Biochemist: The target is the DNA-binding protein Ner, from Enterobacterales: MNGNEVISHDWHRIDIVAAIHKAGFTMRELSTAAGLAPDTLKNALARSYPKGEQIIAGVLGTTPEHIWPSRYSYKRRM

The starting nanobody is: QVQLQESGGGLVQAGGSLRLSCTTSGFTSSIKALSWFRQAPGEEREFVGAITLRTGITDYADSVKGRFTISRDNAKNTFYLQMNSLKTEDTAVYYCARFVITSSSEPGWVWGQGTQVTVSS

Folding the sequences together gives this model.
């Protein structure tokens, strides 16, 4: 019971933004550094956006699947 | 231009320990984390863990949590992966990596050449 709950949950939006700030960035700053409009990258927080997800995860040193397992479970669902 | 070099791989018995090193040269202020990945033959690269450069906050894949520890030596610009309680499923080529963002090219990962870790039963 408890093990399944630990494995399956996406990071909360607030935790993602906090992690980015602790790494020394703002979302707008990352968006423009990646060649996007300032408000574009934050769309990955609200909905599936693979390019934005890769940028956010990469800056945090991890993969999109680690942050948003639910968005990537379709590719690995049996 | 950022360059990464791993070292410290080798053959070790299950239950044993090994410490990998990653040296970095050339960097930009936009790079805030250093990561370890691994890849077994025929599989995709798998996230192992990362450390933020400014704050030292670490994050790990569930499969290695509690067994692997990332640290850095600020004086030598070197990062370590301490691997304890090794299992045969930890056998892989281990890569250090960093994600680079520039406006002149697609954002992407920069990888080292890798170091082989083989865990025998």
């Amino acid at each position: 019971m408890n093990g399944n709950e630990v494995i399956s949950h996406d990071w909360h939006r607030i935790d993602i933004v906090a992690a980015i700030h602790k790494a020394g960035f703002t979302m707008r700053e990352l968006s423009t550094a990646a060649g996007l409009a300032p408000d574009t990258l934050k769309n990955a927080l609200a909905r599936s956006y693979p390019k934005g997800e890769q940028i956010i995860a990469g800056v945090l040193g991890t993969t999109p699947e680690h942050i948003w397992p639910s968005r990537y479970s379709y590719k690995r669902r049996m | 231009q950022v360059q990464l070099q791993e070292s410290g791989g080798g053959l070790v018995q299950a239950g044993g320990s090994l410490r990998l090193s990653c040296t970095t040269s050339g960097f930009t202020s936009s790079i805030k984390a250093l990561s370890w990945f691994r890849q077994a033959p025929g599989e995709e690269r798998e996230f192992v863990g990362a450390i933020t450069l400014r704050t030292g906050i670490t994050d790990y894949a569930d499969s290695v949590k509690g067994r692997f520890t990332i640290s850095r030596d600020n004086a030598k610009n070197t990062f370590y992966l301490q691997m304890n309680s090794l299992k045969t499923e930890d056998t892989a080529v281990y890569y250090c990596a960093r994600f680079v963002i520039t406006s002149s090219s697609e954002p992407g990962w920069v990888w080292g050449q890798g170091t082989q870790v083989t865990v025998s039963s």

Structural biologist: All structures and binding effects here are computed predictions that would need testing at the bench.

Biochemist: Numbering sequentially along each chain, does the nanobody mutant with A50N and S105G lose affinity for Ner?

Structural biologist: No, it gains predicted affinity and becomes the parent sequence. In CDR2, A50 only rests against Ner G61, whereas N50 adds hydrogen bonds to the backbone of Ner L60 and G61. In CDR3, G105 grazes Ner A33 and A34, where serine had no lasting contact. Binder S35, I57 and I101 lose some packing. The new bonds may outweigh that, though both edits could contribute.

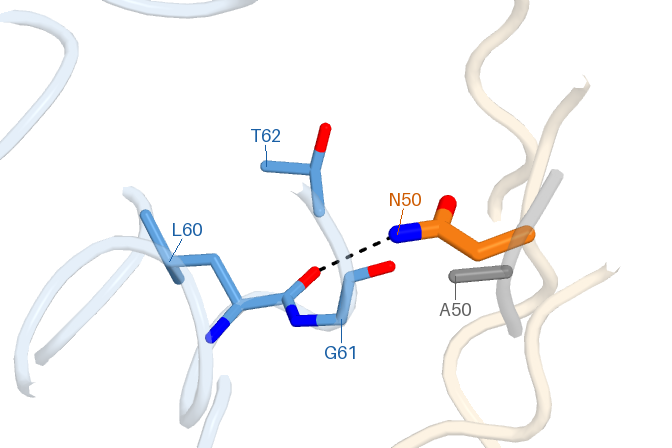
A50N beside Ner L60, G61 and T62, with the old side chain gray, the new one orange and target residues blue. Throughout, dashed lines are the polar contacts of just the one model drawn; only those that persist from model to model count as bonds in the text.

Biochemist: Suppose someone swaps in N50Q and F99W. Is that an upgrade for binding?

Structural biologist: No, a large predicted downgrade. N50 bonds to Ner's backbone, and F99 in CDR3 lies against Ner's helical G58 and V59. The mutant cannot be placed reliably. Both replacements are larger, so crowding is plausible.

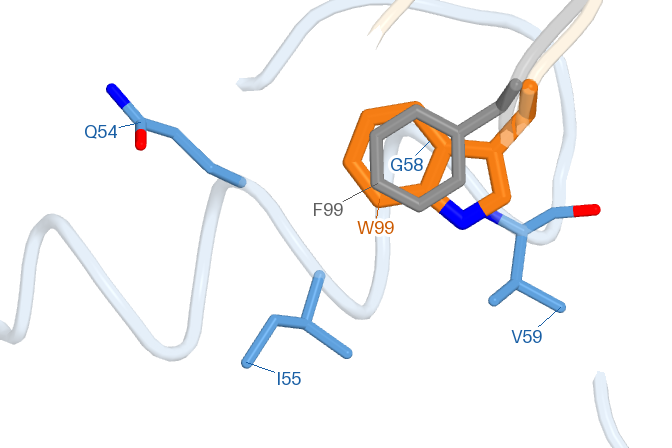
F99W overlaid on the parent sequence's pose, near Ner I55, G58 and V59.

Biochemist: Classify S35H as affinity-enhancing, affinity-reducing or neutral.

Structural biologist: Strongly affinity-reducing, by prediction. The small hydroxyl of S35 in CDR1 bonds to the backbone of Ner G61. Histidine yields no dependable complex, perhaps because its ring cannot fit so close to the target's main chain.

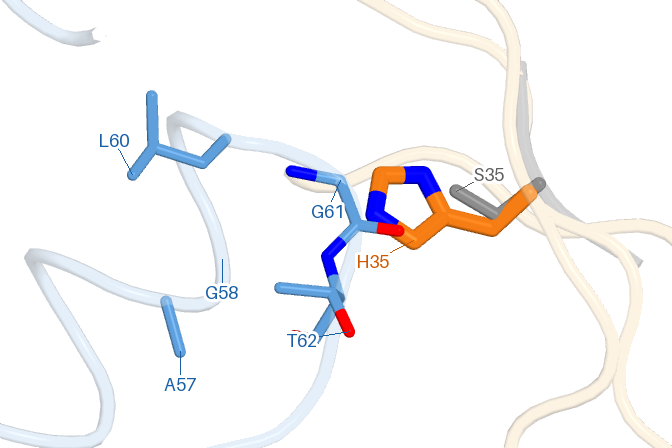
S35H overlaid on the parent sequence's pose, near Ner G58, L60 and G61.

Biochemist: Would K32E with R54S be preferred over the parent sequence for engaging Ner?

Structural biologist: No, they are predicted to bind about equally, so neither edit is kept. K32 in CDR1 leans on Ner F25, while glutamate finds no steady partner. R54 in CDR2 skims Ner H21 through G24, and serine brushes only K22 there. New packing may compensate: binder I31 meets Ner A23, and binder I101 meets Ner A33 and V59.

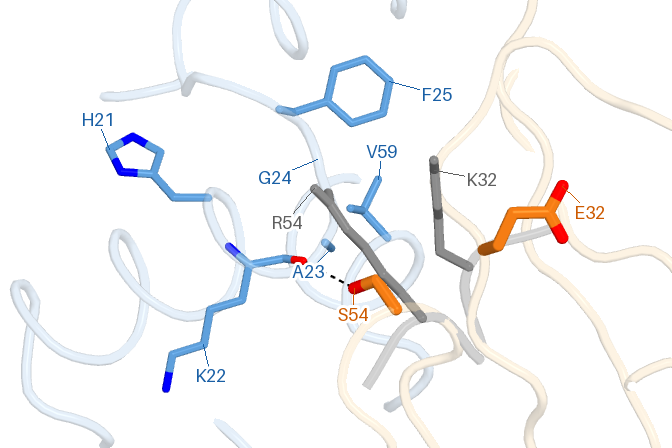
R54S and K32E with Ner H21 through F25 and V59.

Biochemist: Pick the word for binding with F99S: stronger or weaker?

Structural biologist: Much weaker, as modelled. The F99 ring covers Ner G58 and V59, and with serine the binding arrangement is uncertain. Glycine leaves a flat patch on a helix that suits an aromatic ring, and a small polar side chain probably leaves it uncovered.

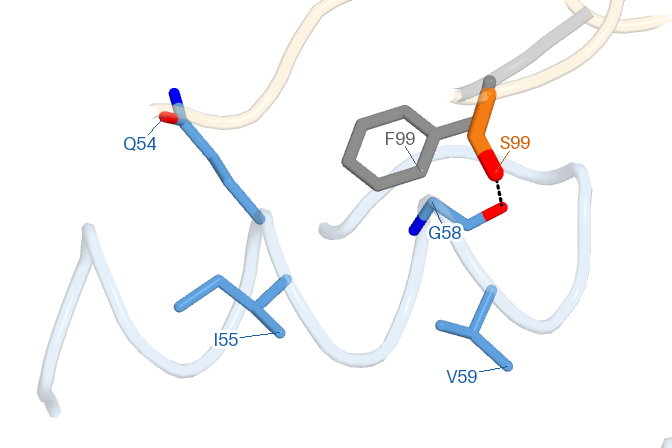
F99S with Ner Q54, I55, G58 and V59.

Biochemist: With T52R, is binding tightened or loosened?

Structural biologist: Loosened, by the look of the prediction. T52 in CDR2 has no persistent contact. Arginine only brushes Ner W11, A19 and L60, although binder T55 gains packing on Ner K22. In this mutant, such light contacts may not repay the cost of confining a long, charged side chain.

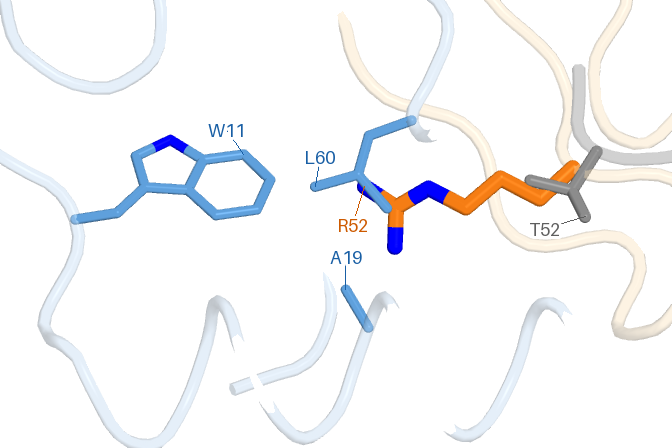
T52R with Ner W11, A19 and L60.

Biochemist: Does the N50L mutant lose affinity?

Structural biologist: Yes, predicted affinity is lost. Leucine sits against Ner G61 and T62 but gives up asparagine's hydrogen bonds to Ner L60 and G61. A nonpolar group of similar size may cover those backbone groups without offering them a partner.

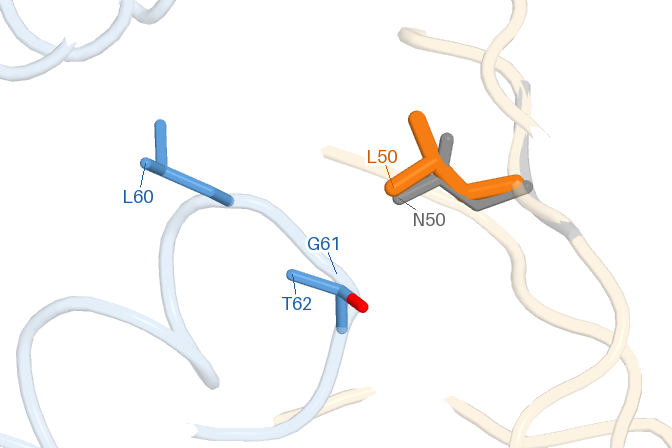
N50L with Ner L60, G61 and T62.

Biochemist: Would swapping in N50D and R54L be an upgrade?

Structural biologist: No, a steep computed downgrade. No trustworthy pose shows what replaces N50's backbone bonds or R54's light touch on Ner H21 through G24. Aspartate lacks the amide's hydrogen bond donor and could repel backbone carbonyls, but R54L may share the blame.

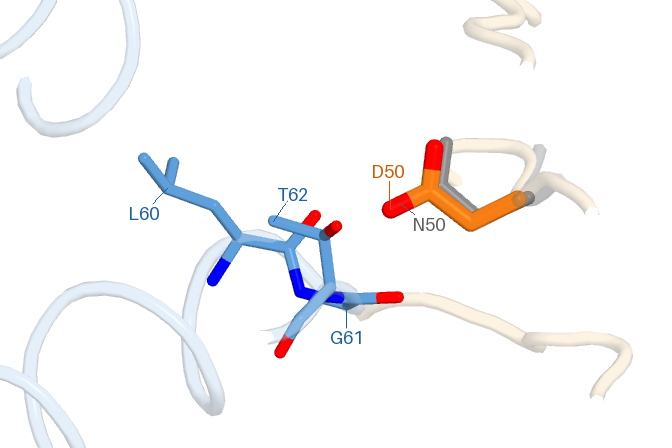
N50D overlaid on the parent sequence's pose, near Ner L60, G61 and T62.

Biochemist: How would you classify R54Q: enhancing, reducing or neutral?

Structural biologist: Affinity-reducing in the model. Glutamine grazes only Ner K22, where arginine reaches along H21 through G24. A positive charge might suit that helix end, but serine was tolerated alongside K32E, so the contacts do not fully explain this loss.

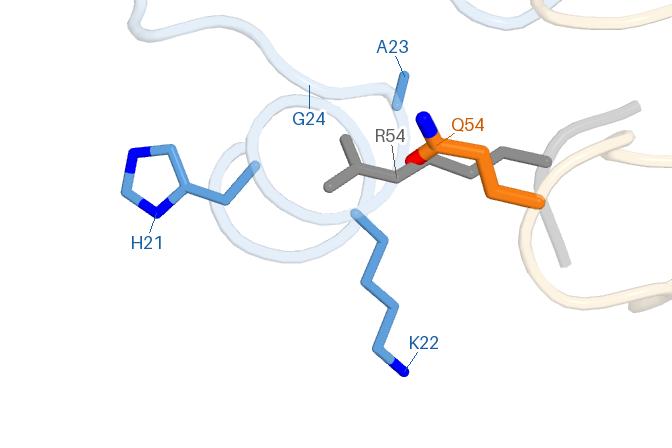
R54Q with Ner H21, K22, A23 and G24.

Biochemist: Would N50S with W109E be preferred over the parent sequence?

Structural biologist: No, the parent sequence is expected to bind far better. Its W109, in CDR3, spreads over Ner G58, G61 and T62, while the mutant has no convincing placement. Trading that broad ring for a charge probably costs packing, and serine may be too short for N50's bonds. Their effects cannot be separated here.

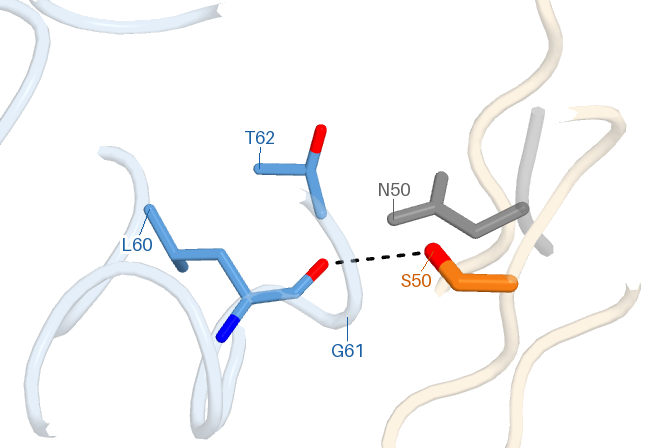
N50S with Ner L60, G61 and T62.

Biochemist: Stronger or weaker: which describes binding with D59L?

Structural biologist: Far weaker, the prediction says. D59 in CDR2 both touches and hydrogen bonds to Ner H66. Leucine's side chain cannot make that bond, which may explain why no well-defined complex emerges.

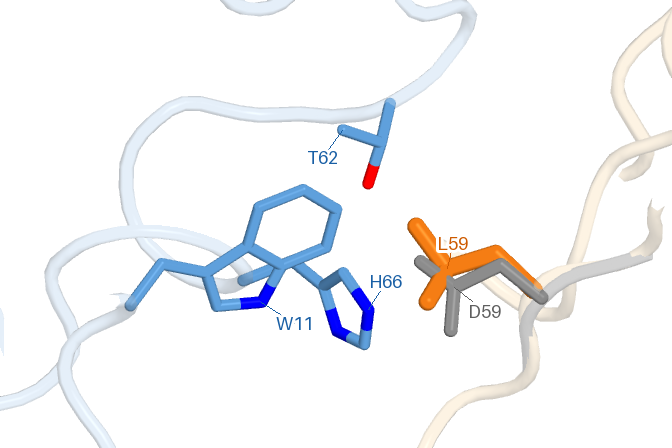
D59L overlaid on the parent sequence's pose, near Ner W11, T62 and H66.

Biochemist: Does P107T tighten or loosen binding?

Structural biologist: It tightens it, going by the model, and joins A50N and S105G in the parent sequence. P107 in CDR3 rests on Ner I55, while threonine just skims Ner A34 and I55. Those contacts do not explain the gain, though removing proline's backbone constraint might let the loop settle more comfortably.

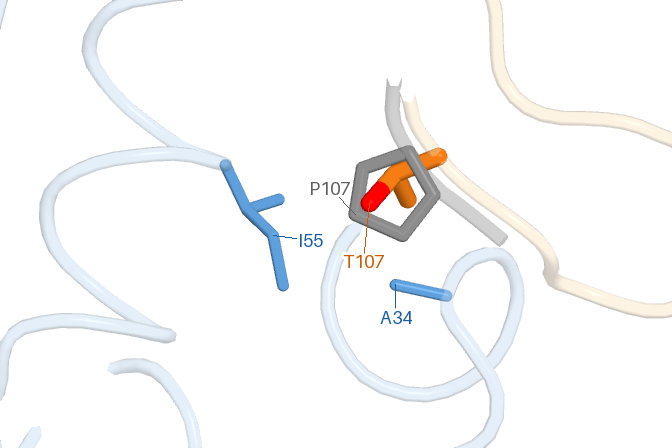
P107T with Ner A34 and I55.

Biochemist: Does the mutant with N50A and F99W lose affinity?

Structural biologist: Yes, the computed loss is large. A50 still touches Ner G61 but lacks the backbone bonds. W99 meets Ner I55, G58 and V59, just as phenylalanine does, yet binder W109 loses Ner G58, suggesting that the bigger ring displaces it. Binder S35, I57 and D59 gain packing, apparently too little to compensate.

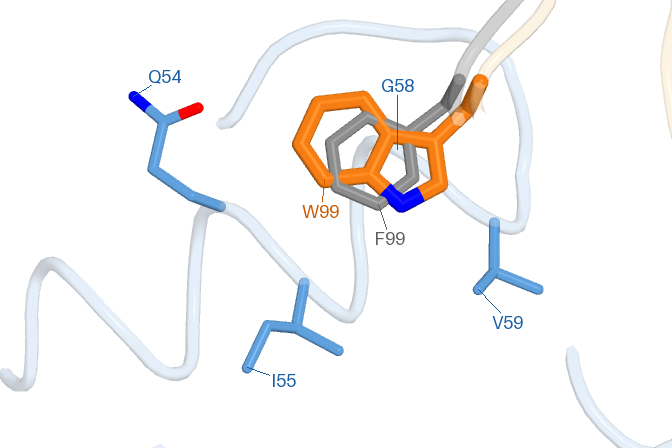
F99W with Ner Q54, I55, G58 and V59.

Biochemist: Suppose only N50A goes in. Is that an upgrade?

Structural biologist: No, a predicted downgrade. Alanine keeps the contact with Ner G61, so the missing bonds to the backbone of Ner L60 and G61 are the likely cause. The drop is smaller than with F99W included, which implies that tryptophan does harm of its own.

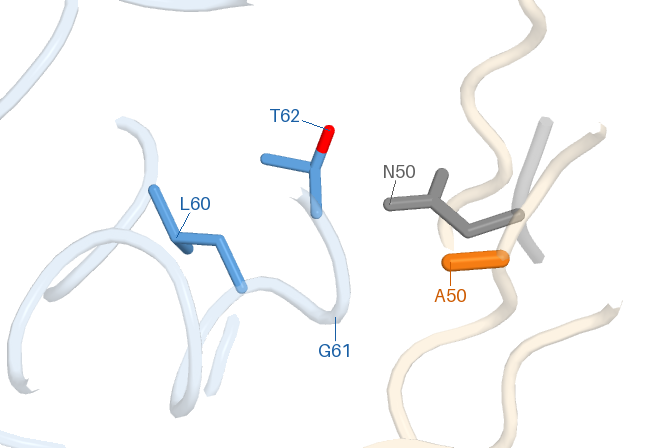
N50A with Ner L60, G61 and T62.

Biochemist: Classify the nanobody's I31G plus A33S as enhancing, reducing or neutral.

Structural biologist: About neutral for predicted affinity, so the parent sequence stands. Both sit in CDR1. I31 has no stable contact, and glycine brushes Ner A23 through F25. Binder A33 grazes Ner L60 and G61, and serine extends that to Ner V59. Meanwhile, binder K32 loses Ner F25, so small gains and losses may cancel.

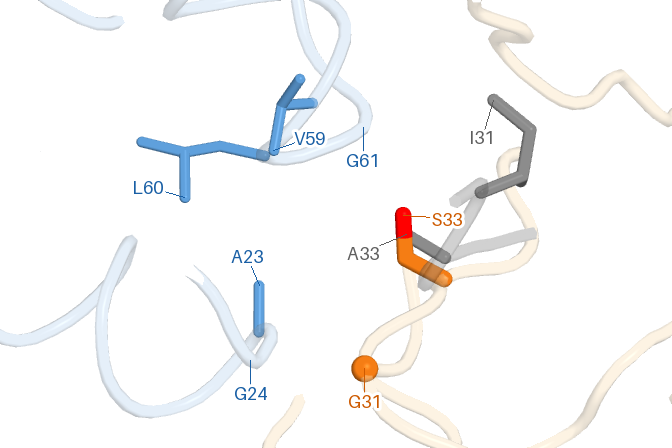
A33S and I31G with Ner A23, G24, V59, L60 and G61.

Biochemist: Would N50A together with T52R be preferred over the parent sequence?

Structural biologist: Yes, it is predicted to bind better, and both edits are kept. A50 gives up asparagine's bonds but stays against Ner G61. Where T52 had no steady partner, R52 lies against Ner L60 and hydrogen bonds to its backbone. Binder R54 and T55 also gain packing on Ner A23 and K22, respectively.

Each edit alone was unfavorable, so alanine may make room for arginine to take over the bond to Ner L60. That remains an inference, particularly as the lone T52R mutant also lacked P107T.

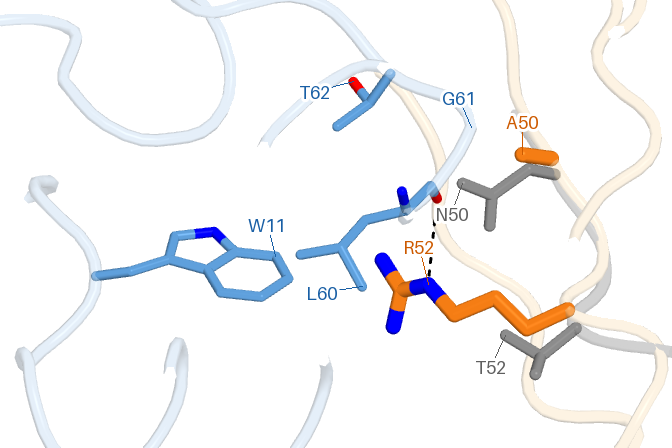
N50A and T52R with Ner W11, L60, G61 and T62.

Biochemist: Which sequence ranks highest overall?

Structural biologist: That last mutant, which is predicted to bind far better than the start and has a confidently modelled interface. It carries T52R, S105G and P107T, with position 50 back to alanine: QVQLQESGGGLVQAGGSLRLSCTTSGFTSSIKALSWFRQAPGEEREFVGAIRLRTGITDYADSVKGRFTISRDNAKNTFYLQMNSLKTEDTAVYYCARFVITSSGETGWVWGQGTQVTVSS

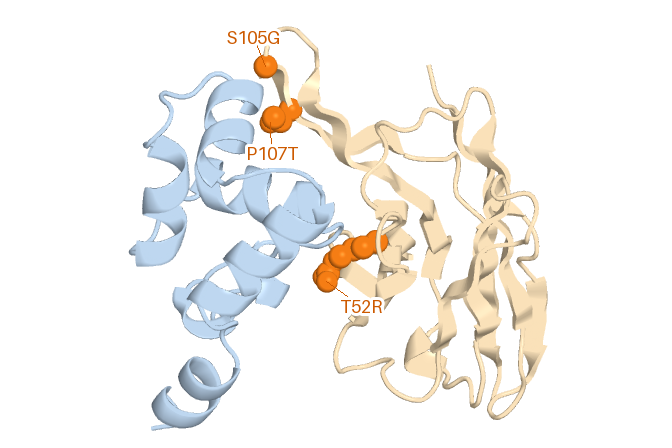
The final complex, with Ner pale blue, the nanobody pale orange and side chains that differ from the start as orange spheres.

Biochemist: What does Ner want from a binder?

Structural biologist: The predictions favor hydrogen bonds to its backbone at L60 and G61, surrounded by aromatic packing. On the binder, that means a small serine at 35, plus either asparagine at 50 or, better, alanine at 50 with arginine at 52. Phenylalanine at 99 covers Ner I55, G58 and V59, and aspartate at 59 bonds to Ner H66.

Binder W109 covers Ner G58 and G61, though it is never edited alone. Framework F37 and F47, never varied, meet Ner T62, T63 and H66. Binder K32, R54 and T55 engage the stretch from Ner K22 to F25, with arginine favored over glutamine at 54. In CDR3, threonine is favored over proline at 107.

The predictions argue against histidine at 35, leucine at 50 or 59, and either serine or tryptophan at 99. They also discourage removing N50 unless another side chain takes over its bond to Ner's backbone, so positions 50 and 52 are best chosen together.